Biochemist: The target is the bacterial regulatory protein VirG: MSARILVIDDDARLAGMVADYLGAAGFRVATSGTAREGEQRLRRESFDALVLDLMLPDGDGLEVCRRIRQGSDVPILMLTARGDAMDRVVGLEVGADDYLPKPFEPRELLARLRAILRRRGGAPADVLRFGRLEIDRGARRVLVDGEARSLTSYQYALLEALAQHAGRVMSRDALMDLTKGEPLEAFDRSVDVHVSRIRAAIEDDPRKPQRIITVRGAGYVFAKEQS

The starting nanobody is: QLQLVESGGGLVQAGGSMRLSCAASGFPGIFRMGWHRQAPGKQRELVAKIMAKRTDYDDSVKGRFTISRDNTKNTVYLQMNSLKVEDTAVYYCAAVALSDGRLQDYWGQGTQVTVSS

Predicted structure:
């Protein structure tokens, strides 16, 4: 079964060419020219990933990404008009899985799309529980007190790696190795930035973390005993 | 500077073979490349095009011509076998690529292919 991709971009010629290119590479592709149309399709149909333009006629693509993430963990590859570092940081914070500045090489679009799709195929088997924190590995969902928390695919993988090694100090290099193969923006490679984002989502007080503990000079440890 | 540079044209006898090359430089991203030709007194017509791994050919050249692309060199090739006098034309390389964030069509200068009987 070929993966189904939704492209949300108001540049009809570019969206059509991207759809043709991905189709030639074996994907099934639909296009939407506005944020509203794309979000409506997401509610009615299943897609395996989104290619989402930052600049849309009916809204900011970052806000669209945030709204989609409230109801879905579908992988999102953002297309940006330029490579402003602040825009990329904000994009990761609102839930994008990867981004790609325009103009881009179509082979790179394909490679990044395949990478974020590879991470999605987890089996529904185990739920890891640490007090009020629940990690549903089958659904790739994180809950605290039964309330879902938003993480990117990379941030989820990092949290899962930490939780699976609970009680063991994990170096930054070890964490990068365990999350190898997850898409990551080319110039945002800091494990520390992503741990900070995870803490914001799952800690009661991110300034006094009790779930993910920093071990100075060594890395991070996920506490075995949590409330 | 965005450039498409053709090479490989010339004179060949009917039944012979010839390989055209087109090197693309300066393009941030190319979606589709291809070859068109224009015979004397005729309009320019599609010969072959390639996007990703998908290829398309004009019926008049199917089975005789093969288009391929070397992504490491950003170069497209047209292998022409079993050439006929009616294949005589100026052959143009074409690309559909991003420039200034918009898709545009680009053309090379053309290379003459002459097939003698």
């Amino acid at each position: 079964m070929s993966a189904r991709i939704l492209v949300i971009d108001d540049d009809a010629r570019l969206a059509g060419m991207v759809a043709d290119y991905l189709g030639a590479a074996g994907f099934r592709v639909a296009t939407s020219g506005t944020a509203r149309e794309g979000e409506q399709r997401l509610r009615r149909e299943s897609f395996d990933a989104l290619v989402l333009d930052l600049m849309l006629p009916d809204g900011d693509g970052l806000e669209v990404c945030r709204r989609i993430r409230q109801g879905s963990d579908v992988p999102i590859l953002m297309l940006t008009a330029r490579g402003d570092a602040m825009d990329r940081v904000v994009g990761l914070e609102v839930g994008a899985d990867d981004y790609l500045p325009k103009p881009f090489e179509p082979r790179e679009l394909l490679a990044r799309l395949r990478a974020i799709l590879r991470r999605r195929g987890g089996a529904p088997a185990d739920v890891l529980r640490f007090g009020r924190l629940e990690i549903d590995r089958g659904a790739r969902r994180v809950l605290v007190d039964g309330e879902a928390r938003s993480l990117t695919s990379y941030q989820y993988a990092l949290l899962e790696a930490l939780a699976q090694h609970a009680g063991r100090v994990m170096s930054r290099d070890a964490l990068m190795d365990l999350t190898k193969g997850e898409p990551l923006e080319a110039f945002d490679r800091s494990v520390d930035v992503h741990v900070s984002r995870i803490r914001a989502a799952i800690e009661d007080d991110p300034r006094k973390p009790q779930r993910i503990i920093t071990v100075r000079g060594a890395g991070y440890v996920f506490a075995k005993e949590q409330s | 500077q965005l450039q498409l540079v053709e090479s490989g044209g010339g004179l060949v006898q009917a039944g012979g073979s010839m390989r055209l090359s087109c090197a693309a430089s300066g393009f941030p991203g190319i979606f589709r490349m291809g070859w068109h030709r224009q015979a004397p007194g005729k309009q320019r017509e599609l010969v072959a095009k390639i996007m990703a791994k998908r290829t398309d050919y004009d019926d008049s050249v199917k089975g005789r011509f093969t288009i391929s692309r070397d992504n490491t060199k950003n170069t497209v090739y047209l292998q022409m076998n079993s050439l006929k006098v009616e294949d005589t034309a100026v052959y143009y390389c074409a690309a559909v690529a991003l420039s200034d964030g918009r898709l545009q069509d680009y053309w090379g200068q053309g290379t003459q292919v002459t097939v003698s009987s």

How does it sit?

Structural biologist: Every structure and outcome here is computed, and none has been tested by experiment. Numbering runs sequentially along each chain, without an antibody scheme.

The binder covers helices and an adjoining loop. F31 in CDR1 lies among target L14, M17, V18, Y21, F104 and P106. CDR2 rests around target Y21, while CDR3 reaches target R13, L14, M17, P103 and F104.

Biochemist: What happens with F31L, L103N and D105T together?

Structural biologist: Besides F31, this changes CDR3's L103, which contacts target R13, L14 and M17 and hydrogen-bonds to R13 through its backbone, and D105, which forms a salt bridge with R13. The candidate ranks far lower, with no reliable pose. Losing nonpolar surface and a charge pair could explain it, but the effects cannot be separated.

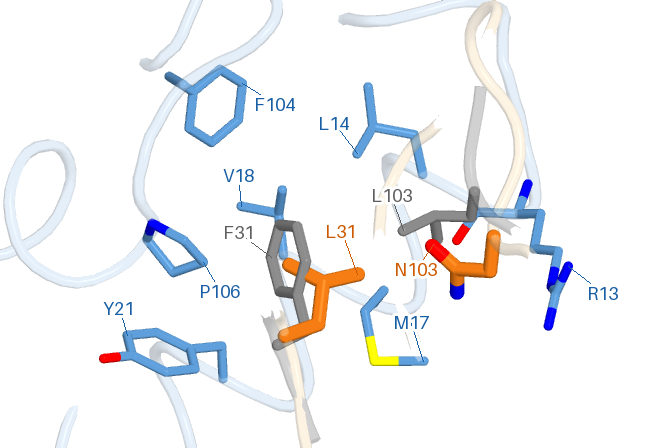
F31L and L103N on the earlier pose, with old side chains gray, new ones orange, and target R13, L14, M17, V18, Y21, F104 and P106 blue. Only one of the repeated predictions is pictured each time, with dashes for its possible hydrogen bonds; a bond that most other predictions lack is treated as absent in the text.

Biochemist: And G29W, in CDR1?

Structural biologist: G29 just grazes target F104, E105 and P106. The swap is predicted to impair binding severely. No convincing complex emerges, perhaps because tryptophan needs more room than glycine leaves.

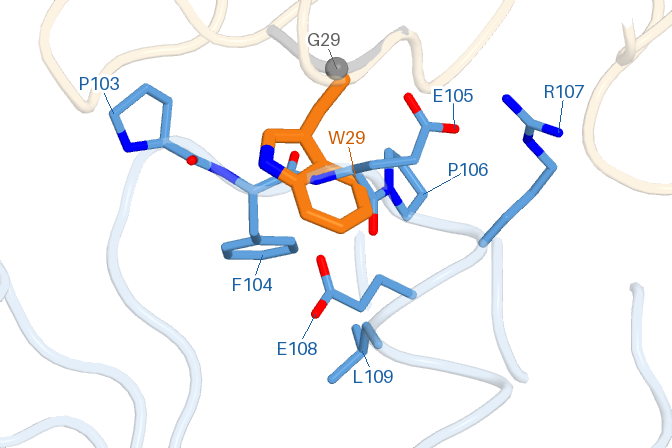
G29W overlaid on the earlier pose, beside target residues P103 through L109.

Biochemist: What about F31V?

Structural biologist: F31 occupies the nonpolar patch between target L14, Y21 and F104. With valine, the nanobody is much less likely to bind, by the model, and its placement is uncertain. Valine is hydrophobic but probably too short to span the patch.

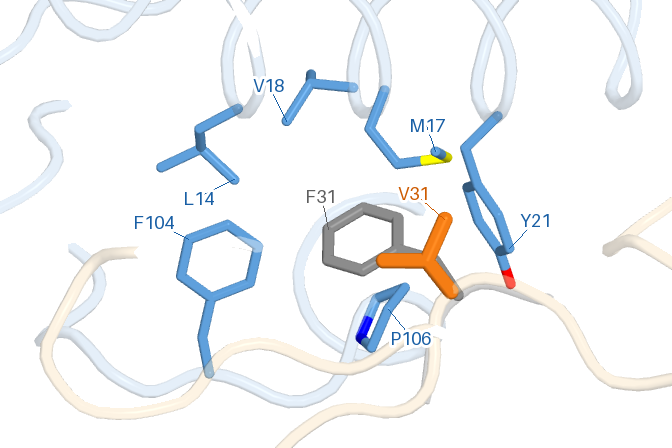
F31V on the earlier pose, among target L14, M17, V18, Y21, F104 and P106.

Biochemist: And F31N?

Structural biologist: Asparagine replaces the same ring in the same patch. It scores far below the parent sequence, still the starting design, and finds no dependable pose. Burying a small polar amide there is probably costly.

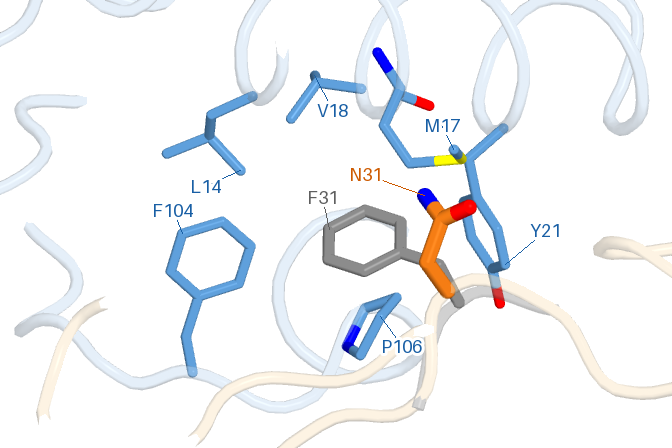
F31N on the earlier pose, facing target L14, M17, V18, Y21, F104 and P106.

Biochemist: How does M51K fare in CDR2?

Structural biologist: M51 lies against target M17, D20 and Y21. This candidate ranks much lower and cannot be placed reliably. Although lysine might pair with D20, the position seems to need nonpolar packing.

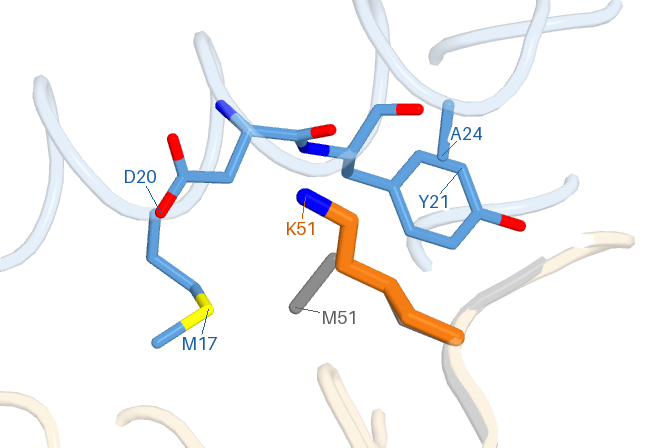
M51K on the earlier pose, near target M17, D20, Y21 and A24.

Biochemist: Suppose G29L, M51I and D100G come together?

Structural biologist: G29 skims the target around E105, M51 meets target M17, D20 and Y21, and CDR3's D100 has no lasting contact. The combination is predicted to impair binding greatly. It yields no trustworthy pose, and this result alone cannot single out a swap.

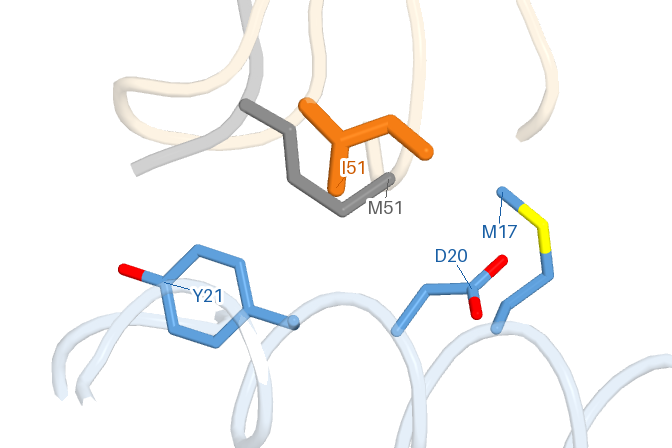
M51I beside target M17, D20 and Y21.

Biochemist: What of P28G, F31Q and D105E?

Structural biologist: P28 rests on target P103, F31 fills the nonpolar patch, and D105 pairs with target R13. The candidate scores far below the parent sequence, with its pose unresolved. Losing the ring fits the other F31 results, though the accompanying swaps may contribute.

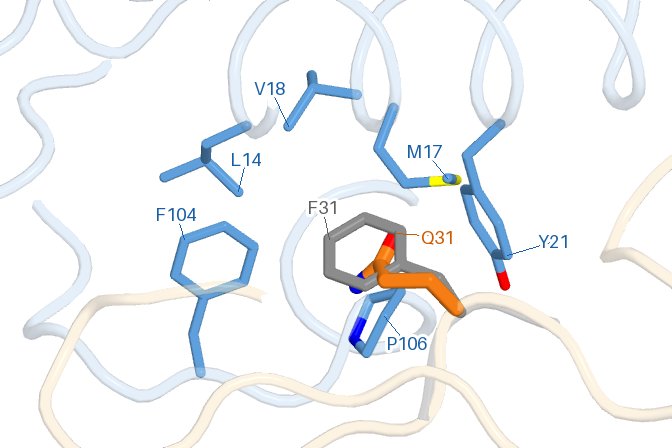
F31Q on the earlier pose, with target L14, M17, V18, Y21, F104 and P106.

Biochemist: And G29L alone?

Structural biologist: The glycine lightly brushes target F104, E105 and P106. Leucine makes binding much less likely, by the model, and leaves no clear pose. As with tryptophan, space may be lacking, or CDR1 may need a backbone shape that glycine adopts more easily.

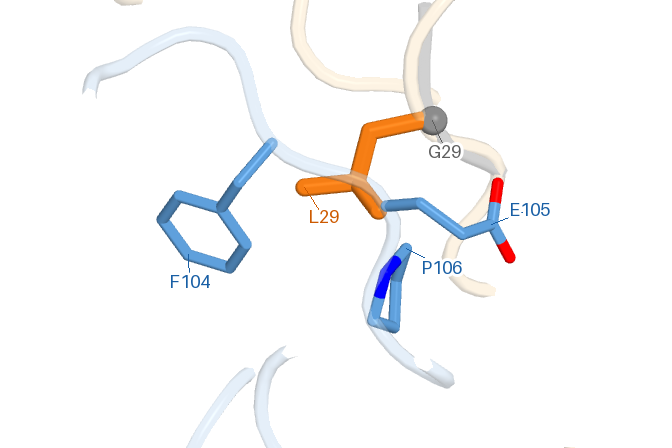
G29L on the earlier pose, next to target F104, E105 and P106.

Biochemist: What does L103Y do?

Structural biologist: The binder's L103 nestles against target R13, L14 and M17. Tyrosine ranks far lower, without a credible complex. Its larger, rigid ring may fit poorly against that helix.

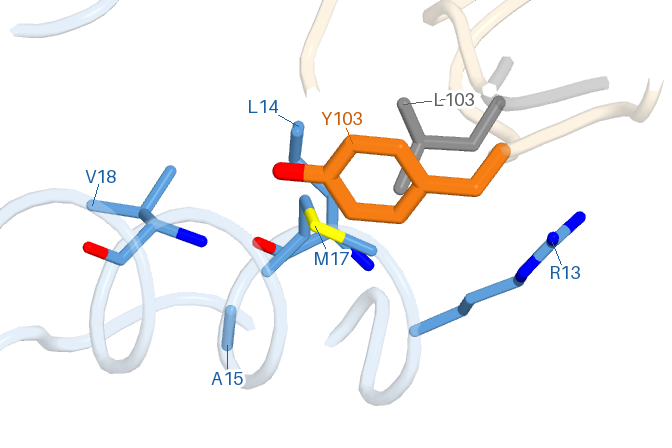
L103Y on the earlier pose, against target R13, L14, A15, M17 and V18.

Biochemist: And next door, Q104R?

Structural biologist: The binder's Q104 only grazes target R13. This swap is predicted to improve binding, and the candidate becomes the parent sequence. Arginine makes similarly marginal contact with R13, so the contacts do not explain the gain.

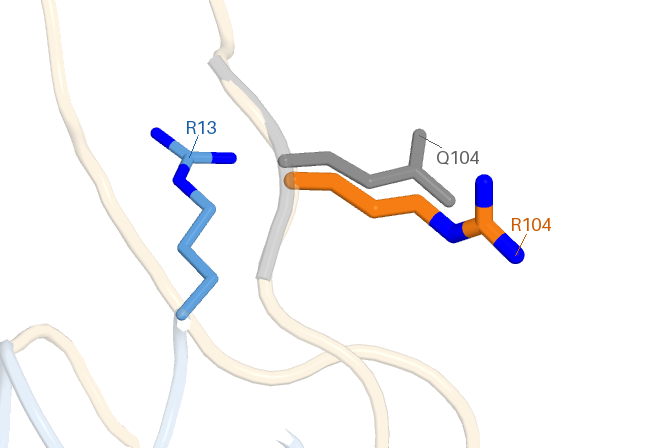
Q104R beside target R13.

Biochemist: What about adding M51I?

Structural biologist: M51 still leans on target M17, D20 and Y21. The candidate scores above the parent sequence, so M51I is carried forward with Q104R. Isoleucine keeps D20 and Y21 but gives up M17. Unlike lysine it stays nonpolar, and its branched shape may settle more firmly than methionine. The earlier drop with G29L, M51I and D100G therefore probably owes much to G29L.

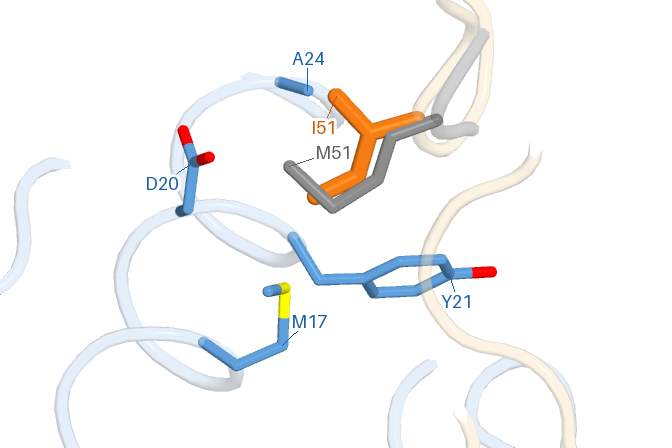
M51I with target M17, D20, Y21 and A24.

Biochemist: How about V96W in CDR3?

Structural biologist: V96 sits against target M17. The swap ranks far lower and is not kept. No reliable pose results, plausibly because the bulky indole crowds the interface.

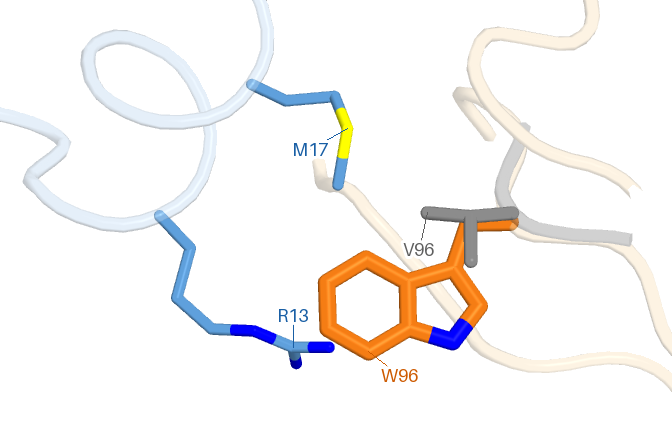
V96W near target R13 and M17.

Biochemist: And G29F, R54D and G101L?

Structural biologist: G29 skirts target F104 to P106, R54 contacts target A24, and G101 brushes target K102 and P103. By the model, this candidate is far less likely to bind, and its placement is unclear. Bulk at position 29 is again suspect, and aspartate might repel target D20, but no swap is isolated.

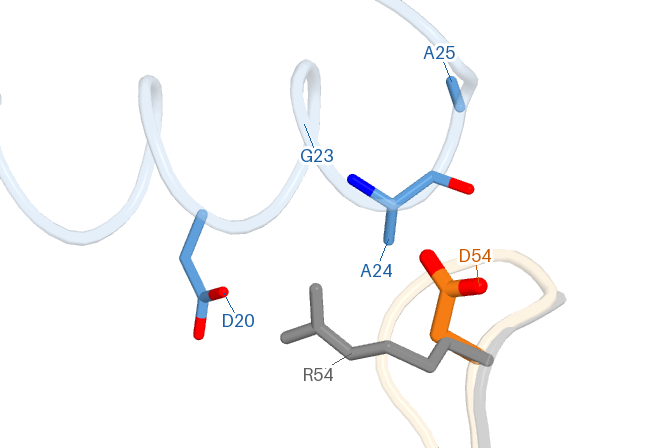
R54D on the earlier pose, near target D20, G23, A24 and A25.

Biochemist: What happens with R32M, L98Y and G101S?

Structural biologist: R32 scarcely reaches target M17, L98 contacts target L14, P103 and F104, and G101 skims target K102 and P103. The candidate ranks higher and becomes the parent sequence.

M32 still only grazes M17, Y98 keeps P103 and F104 but loses L14, and S101 has no persistent contact. The binder's F31 also loses target Y21. Tyrosine may suit the target's proline and phenylalanine rings, but the contacts offer no clear explanation, and no single swap can take the credit.

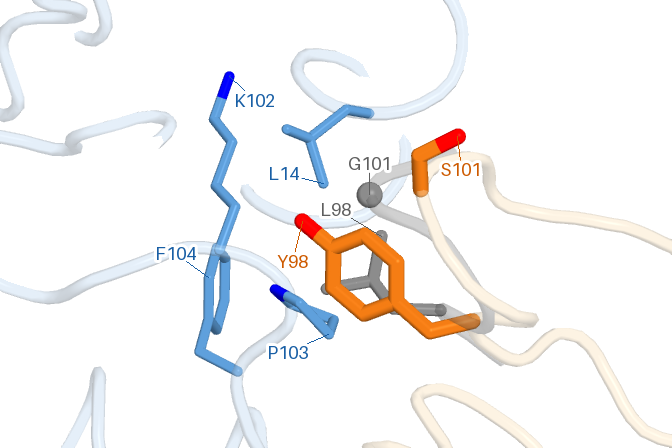
L98Y and G101S with target L14, K102, P103 and F104.

Biochemist: Which design ranks highest overall?

Structural biologist: The one carrying R32M, M51I, L98Y, G101S and Q104R. It scores far above the start, with a confidently predicted interface. Its sequence is: QLQLVESGGGLVQAGGSMRLSCAASGFPGIFMMGWHRQAPGKQRELVAKIIAKRTDYDDSVKGRFTISRDNTKNTVYLQMNSLKVEDTAVYYCAAVAYSDSRLRDYWGQGTQVTVSS

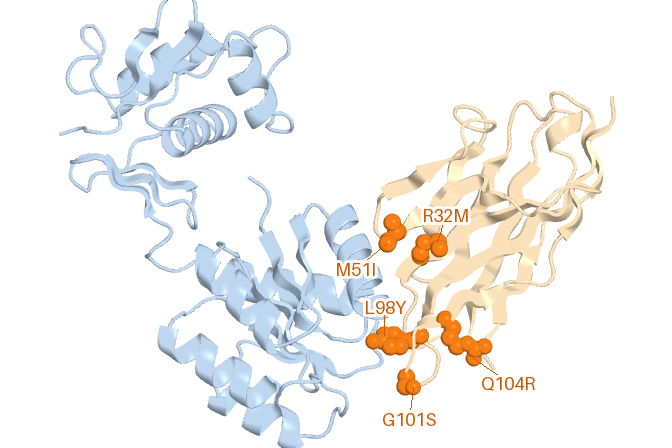
The whole final complex, with the target pale blue, the binder pale orange, and side chains that differ from the start as orange spheres.

Biochemist: So what does this target want from a binder?

Structural biologist: The predictions favor a closely fitted nonpolar core: phenylalanine at binder position 31 across target L14, M17, V18, F104 and P106, valine at 96 against M17, and leucine at 103 along R13, L14 and M17. At 51, facing target D20 and Y21, they prefer isoleucine to methionine.

Around that core, binder P28 and Y98 cover target P103, binder A52 and R54 meet target A24, and binder N71 touches target R107. The acidic D105 retains its salt bridge to target R13, though none of these surrounding positions is varied alone. Arginine at binder position 104 is favored for unclear reasons.

On the binder, the predictions argue against smaller or polar replacements for F31, lysine at 51, large aromatic rings at 96 or 103, and bulky side chains in place of G29.